The target is an ABM domain-containing protein from Acidimicrobiales.

Target sequence: MDVSTIAIATFRCSPEGRSALTDFLSGEEGLSVTRAYEGAIRIETLLSNDSDDVILYEEWESVEHHQAYLGWRVETGLADFMSSNGIEFEISYHELSSI

Starting nanobody, numbered sequentially along its chain: QVQLQESGGGLVAAGGSLRLSCAASGNIYSIFYMGWYRQAPGKERELVASISFFGSTDYADSVKGRFTISRDNAKNTVYLAMASLKPEDTAVYYCAAIVGFRTGDRLRNPEGWDYWGQGTQVTVSS

Co-folded model of the target and the binder:
């Protein structure tokens, strides 16, 4: 029995980078692909009010599922996309609490 | 929290070889980059080699062709194979890690690295 995991991805953007990122995430190669990927359960996008950050709240069947998905994205152009748009990001993994 | 533990340092004659290891533990799934820095007495800490989550590598010009960085994903361990060692390679070697994706400049700046090991001494005798 696998306990699901929550990945929090925080993207630090300029205004132009945020526009490029949100266009990508909403497009046909974006989160619709993510939501269909093996192990994806639930993906929510948060647009910060106080900065140009974009935050993805992502529930996955396991850390390993998310890591496989991330590897696929990197191999298919994510690193180049982020670099060309000046976007840095971090990912942290969590368990959902009943609190 | 990520902990990094170096091993493999020591004394070696010029022309010899050593292999450094750095084992990562703790919240390892967030690590995007690992690398080796070195600091010789009286000098600034400098990047020796780095490797990313996706396998791309970078090397200082002074070590190209002599040093090889590699990663064993199953063991969460990064290695630095050092060959044709010179007295100039004498330094404390530090393992370091970055949690998250960064643009290229940041990898050559020590201030851009989130976690550091305690260091292991490499001494190359002439």
């Amino acid at each position: 029995m696998d306990v699901s995991t929550i990945a929090i991805a925080t993207f630090r953007c300029s205004p132009e980078g945020r526009s490029a990122l949100t266009d990508f995430l909403s497009g046909e190669e974006g989160l619709s692909v993510t939501r269909a990927y093996e192990g994806a359960i639930r993906i929510e996008t948060l647009l910060s009010n106080d900065s140009d950050d974009v935050i993805l709240y992502e529930e996955w069947e396991s850390v390993e599922h998310h890591q496989a998905y991330l590897g696929w994205r990197v191999e298919t152009g994510l690193a180049d996309f982020m670099s060309s748009n000046g976007i840095e990001f971090e990912i942290s993994y969590h368990e959902l609490s009943s609190i | 929290q990520v902990q990094l533990q170096e091993s493999g340092g020591g004394l070696v004659a010029a022309g010899g070889s050593l292999r450094l290891s750095c084992a990562a533990s703790g919240n390892i799934y967030s690590i995007f980059y690992m690398g080796w820095y070195r600091q010789a007495p009286g000098k600034e800490r400098e990047l020796v080699a780095s490797i990313s989550f996706f396998g791309s590598t970078d090397y200082a010009d002074s070590v190209k062709g002599r040093f090889t960085i590699s990663r064993d994903n199953a063991k969460n361990t990064v290695y630095l194979a050092m060959a044709s060692l010179k007295p100039e390679d004498t330094a404390v070697y530090y393992c370091a890690a970055i949690v998250g994706f960064r643009t290229g400049d940041r990898l050559r700046n020590p201030e851009g690295w989130d976690y550091w090991g305690q260091g292991t001494q490499v001494t190359v005798s002439s």

All structures and binding changes described here are computational predictions, not experimental observations.

## Mutant 1: positions 101 and 102

The nanobody's CDR3 receives arginine in place of Phe101 and lysine in place of Arg102. Phe101 rests against the target's Ala79, Met82 and Phe89 and pairs backbones with Phe89, while Arg102 forms a salt bridge with target Glu90, near target Arg12.

Predicted binding is greatly reduced, and no reliable complex emerges. Putting a charge into a hydrophobic patch is a plausible cause.

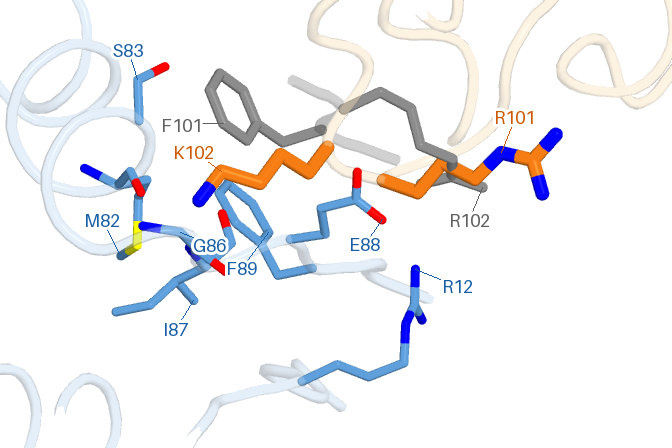
Arg101 and Lys102, overlaid on the earlier pose near target Arg12, Met82 and Phe89, with old side chains gray, new ones orange and target residues blue. Throughout, dashed lines are the polar contacts of just the one model drawn; the description keeps to bonds found in a majority of the models.

## Mutant 2: positions 30, 101 and 102

This mutant has glycine in place of Ser30, isoleucine in place of Phe101 and glycine in place of Arg102. Ser30, in CDR1, hydrogen-bonds to the backbone of target Ile91.

Computed binding drops steeply, leaving the pose uncertain. Isoleucine is hydrophobic but lacks a flat ring, and the glycines remove polar contacts and may loosen both loops.

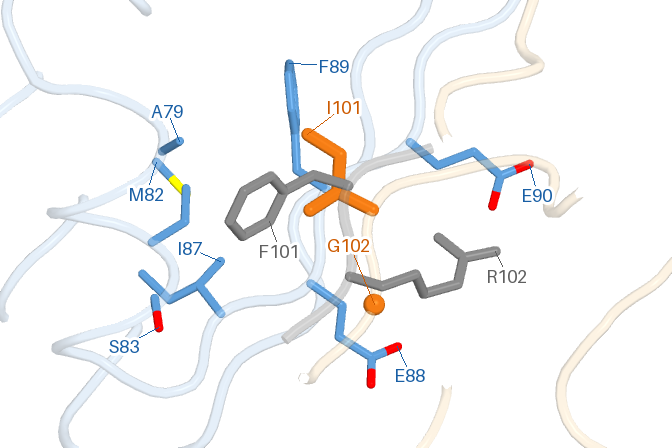
Ile101 and Gly102 with target Ala79, Met82, Phe89 and Glu90.

## Mutant 3: positions 101 and 102

Leucine in place of Phe101 and tyrosine in place of Arg102 alter the neighbors that meet the target's Phe89 and Glu90.

The pair is predicted to be highly damaging, with no dependable binding mode. Leucine may fill the ring's space poorly, and tyrosine cannot form a salt bridge.

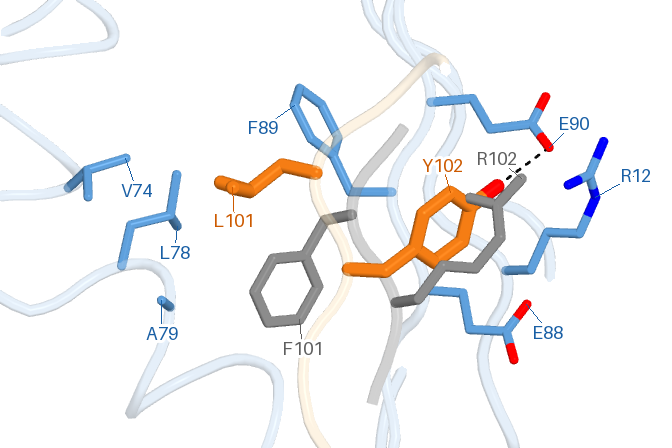
Leu101 and Tyr102 with target Ala79, Phe89 and Glu90.

## Mutant 4: positions 30 and 101

Glycine in place of Ser30 removes the hydroxyl that reaches target Ile91, and tryptophan in place of Phe101 enlarges the ring beside target Met82.

The modelled interaction gets much weaker, and the nanobody cannot be placed reliably. Aromatic character may not be enough at position 101, though the glycine could also be responsible.

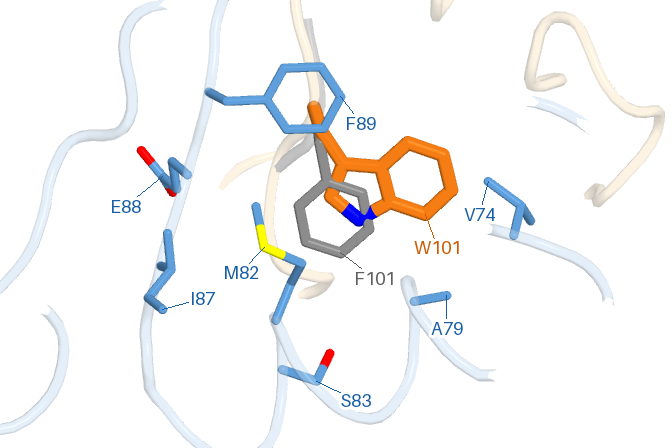
Trp101 with target Ala79, Met82 and Phe89.

## Mutant 5: positions 29, 30 and 99

Here the nanobody takes asparagine in place of Tyr29, glycine in place of Ser30 and lysine in place of Val99. Tyr29 lies against the target's Val63, Gln67 and Tyr93, with hydrogen bonds to Glu64 and Gln67. Ser30 bonds to target Ile91, and Val99 just grazes target Glu90.

Predicted binding is reduced. Asn29 keeps only the packing on target Tyr93, Gly30 loses the hydrogen bond, and Lys99 brushes target Glu90 without forming a salt bridge. The thinner CDR1 contact probably accounts for the decline.

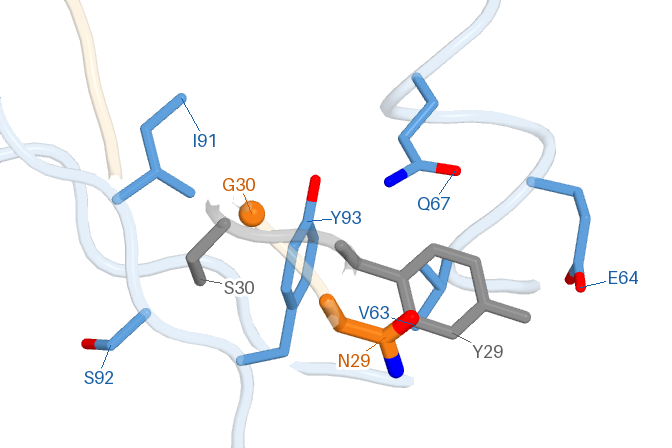
Asn29 and Gly30 with target Val63, Gln67, Ile91 and Tyr93.

## Mutant 6: positions 32 and 101

The substitutions are methionine in place of Phe32 and isoleucine in place of Phe101. Both original rings touch target Phe89, and Phe32 also meets target Leu70.

The combination is computed to be very unfavorable and yields no trustworthy pose. Removing both rings plausibly dismantles an aromatic cluster that aliphatic side chains cannot reproduce.

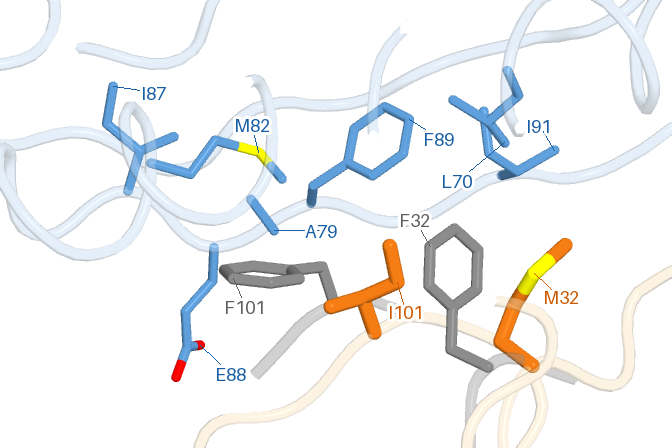
Met32 and Ile101 with target Leu70, Met82 and Phe89.

## Mutant 7: positions 100 and 101

CDR3 now carries arginine in place of Gly100 and asparagine in place of Phe101. Gly100 lightly touches the target's Phe89 and Glu90, next to the hydrophobic patch that Phe101 covers.

Computed binding falls sharply, with no convincing placement. Asparagine is likely too small and polar for the patch, and arginine may crowd the strand.

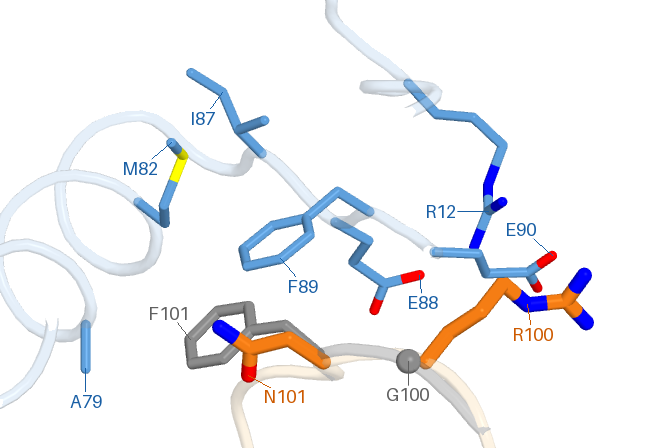
Arg100 and Asn101, overlaid on the earlier pose near target Met82, Phe89 and Glu90.

## Mutant 8: positions 54 and 106

The starting design receives tyrosine in place of Phe54 and threonine in place of Arg106. Phe54, in CDR2, sits on target Val74, and Arg106, in CDR3, forms a salt bridge with target Glu88.

Predicted binding is improved, and this mutant becomes the running best. Tyr54 reaches target Ala79 as well as Val74, and the nanobody's Phe53 also settles onto Val74. Thr106 only skims target Glu88. Wider coverage of the helical surface may outweigh the salt bridge, since exposed ion pairs often contribute little, but neither substitution is tested alone.

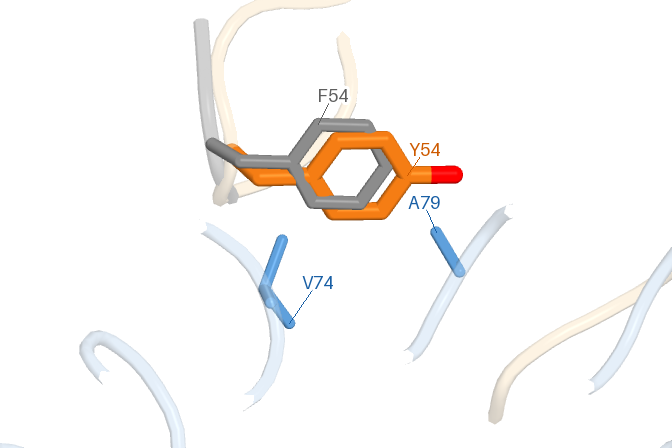
Tyr54 with target Val74 and Ala79.

## Mutant 9: positions 29 and 101

On the running best, aspartate in place of Tyr29 and tryptophan in place of Phe101 change the rings that meet target Gln67 and Met82, respectively.

The modelled interaction becomes far weaker. Asp29 loses the packing on target Gln67 and the hydrogen bond to Glu64, whose charge may repel it. Trp101 keeps the backbone pairing but trades target Met82 for Val74, while the nanobody's Phe53 and Tyr54 shift their contacts. The larger ring may be disturbing its neighbors.

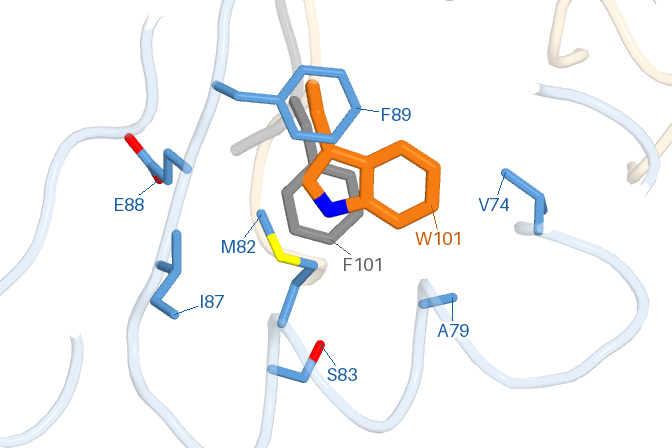
Trp101 with target Val74, Ala79, Met82 and Phe89.

## Mutant 10: positions 53 and 54

Tyrosine in place of Phe53 and phenylalanine in place of Tyr54 move a hydroxyl along CDR2. Phe53 contacts the target's Leu70 and Val74, and Tyr54 its Val74 and Ala79.

Predicted binding is strongly reduced. Tyr53 hydrogen-bonds to the backbone of target Gln67 but leaves Leu70, while Phe54 keeps the contacts Tyr54 had. The new bond may not repay the lost packing, though these small changes hardly explain so large a drop.

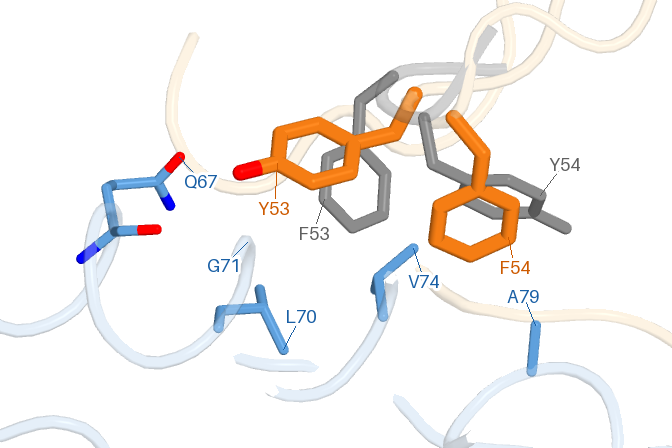
Tyr53 and Phe54 with target Gln67, Leu70, Val74 and Ala79.

## Mutant 11: positions 54 and 99

This mutant has arginine in place of Tyr54, which covers the target's Val74 and Ala79, and aspartate in place of Val99, which lies at the edge of target Glu90.

Computed binding goes down steeply, and the pose is unresolved. Arginine probably suits the nonpolar surface poorly, and aspartate may be repelled by the glutamate.

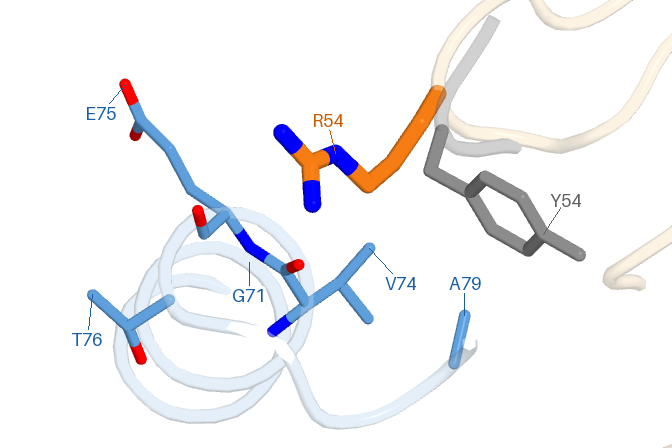
Arg54, overlaid on the earlier pose near target Val74, Glu75 and Ala79.

## Mutant 12: positions 29 and 32

CDR1 takes phenylalanine in place of Tyr29 and tyrosine in place of Phe32. Tyr29 hydrogen-bonds to target Glu64, and Phe32 nestles against the target's Leu70 and Phe89.

Though conservative, the substitutions are predicted to be severely damaging, and no credible complex forms. One removes a potential hydrogen-bond donor, and the other may bury a hydroxyl without a partner.

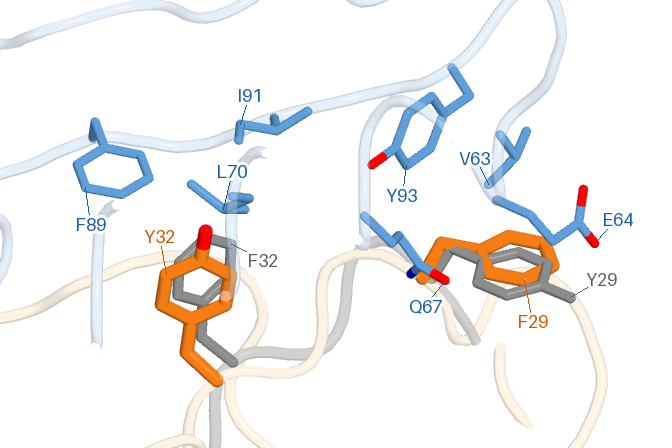
Phe29 and Tyr32 with target Glu64, Leu70 and Phe89.

## Mutant 13: positions 29 and 102

Asparagine in place of Tyr29 shortens the side chain spanning the target's Val63, Gln67 and Tyr93. Tyrosine in place of Arg102 removes the charge paired with target Glu90.

The modelled interaction weakens greatly, with no well-defined pose. Asn29 still allowed a pose in mutant 5, so altering both loops' contacts together may be too costly.

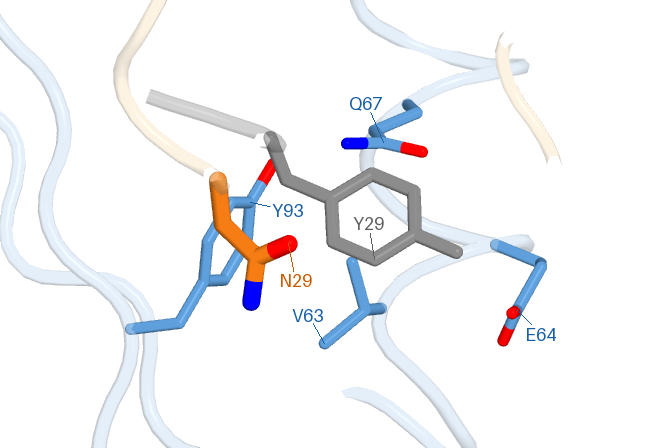
Asn29 with target Val63, Glu64, Gln67 and Tyr93.

## Mutant 14: positions 29, 30 and 32

The nanobody receives glycine in place of both Tyr29 and Ser30, and tyrosine in place of Phe32. The original residues contact the target's Tyr93, Ile91 and Leu70, respectively, among others.

The result is computed to be highly unfavorable, and the binding mode is uncertain. Adjacent glycines likely leave CDR1 floppy and short of contact surface, and Tyr32 may again be a poor fit.

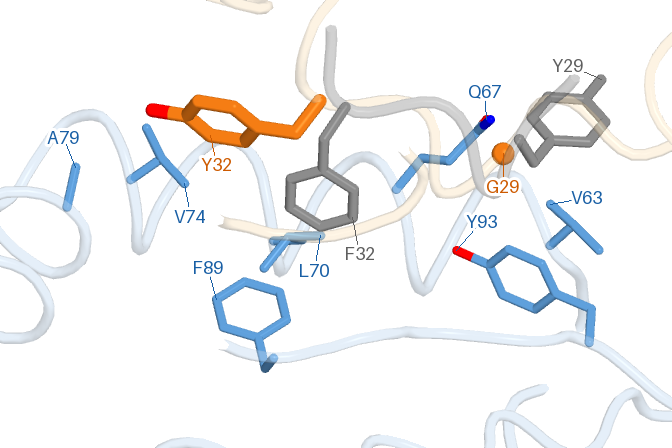
Gly29 and Tyr32 with target Gln67, Leu70, Phe89 and Tyr93.

## Mutant 15: positions 99 and 101

Isoleucine in place of Val99 slightly enlarges a residue that grazes target Glu90. Tyrosine in place of Phe101 adds a hydroxyl to the ring on the target's Ala79, Met82 and Phe89.

Predicted binding is much reduced. Ile99 remains peripheral, and Tyr101 keeps the old contacts while adding a hydrogen bond to the backbone of target Ala79. The nanobody's Tyr54 loses touch with Ala79, which may reflect crowding, but the contacts do not account for the size of the loss.

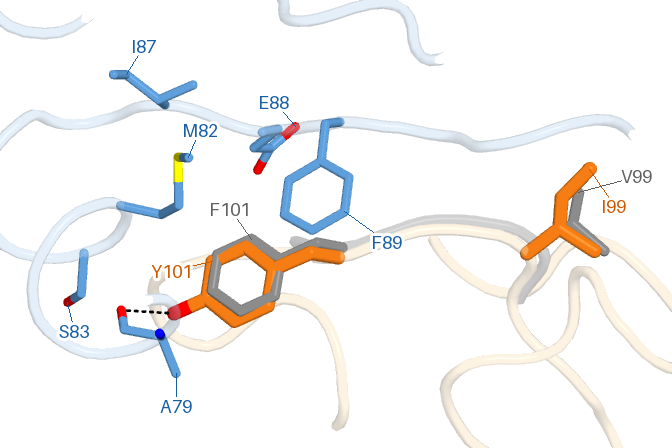
Ile99 and Tyr101 with target Ala79, Met82 and Phe89.

## Mutant 16: positions 30, 54 and 100

The running best takes tyrosine in place of Ser30, tryptophan in place of Tyr54 and threonine in place of Gly100. Ser30 bonds to target Ile91, Tyr54 covers the target's Val74 and Ala79, and Gly100 brushes its Phe89 and Glu90.

Computed binding goes up, making this the running best, and the pose shifts. Tyr30 lies against the target's Gln67, Leu70 and Tyr93 and pairs backbones with Ile91. Trp54 keeps only target Val74, and Thr100 hydrogen-bonds to target Glu90.

Elsewhere in CDR1, Ile28 pairs backbones with target Tyr93 and Asn27 meets target Val63, while Tyr29 gives up its hydrogen bonds and moves onto target Ser92. Longer pairing along the target strand is a likely source of the gain, though no single substitution can be credited.

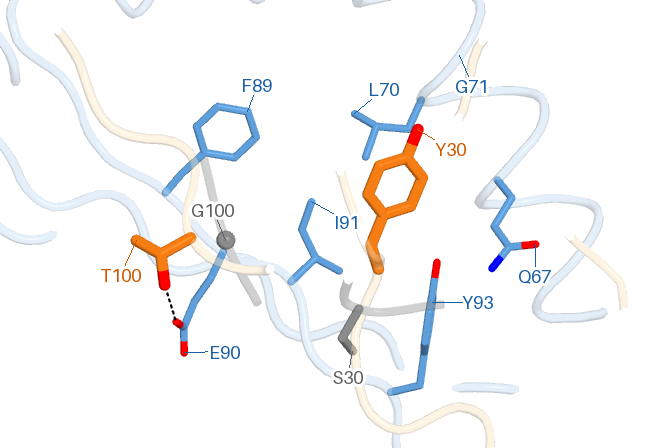
Tyr30 and Thr100 with target Gln67, Leu70, Glu90, Ile91 and Tyr93.

## What the predictions favor

Mutant 16 is the best design overall, carrying Tyr30, Trp54, Thr100 and, from mutant 8, Thr106. Its interface is modelled with confidence, and its predicted binding is far better than that of the starting nanobody.

Its sequence: QVQLQESGGGLVAAGGSLRLSCAASGNIYYIFYMGWYRQAPGKERELVASISFWGSTDYADSVKGRFTISRDNAKNTVYLAMASLKPEDTAVYYCAAIVTFRTGDTLRNPEGWDYWGQGTQVTVSS

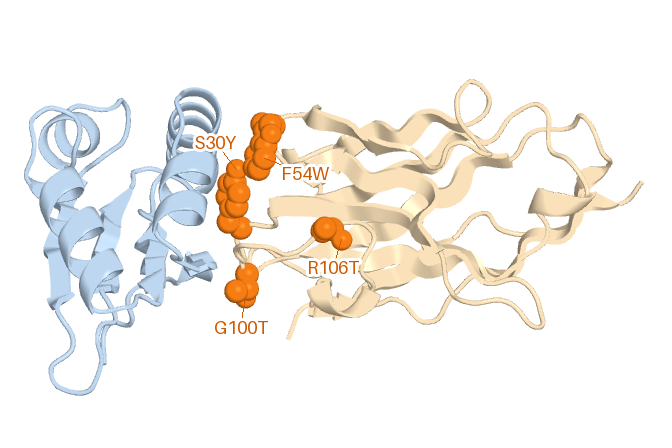
The whole final complex, with the target pale blue, the nanobody pale orange and side chains that differ from the start as orange spheres.

The predictions favor a binder that pairs its backbone with the target strand at Phe89, Ile91 and Tyr93 and covers the neighboring helical surface with aromatic rings. On the nanobody, that means phenylalanine at 101 for the target's Ala79, Met82 and Phe89, phenylalanine at 32 and 53, tyrosine at 29 and 30, and a large aromatic at 54 for target Val74. A small polar side chain at 100 suits target Glu90.

Salt bridges appear less important: the best design has none, although it retains Arg102, now resting against target Glu88.

The predictions argue against charges on the hydrophobic patches, glycines in CDR1 and added hydroxyls at nanobody positions 32, 53 and 101, even where a new hydrogen bond forms. Because substitutions always come in groups, these preferences are inferences. The most consistent is to keep the nanobody's Phe101, since every mutant that replaces it has far weaker predicted binding.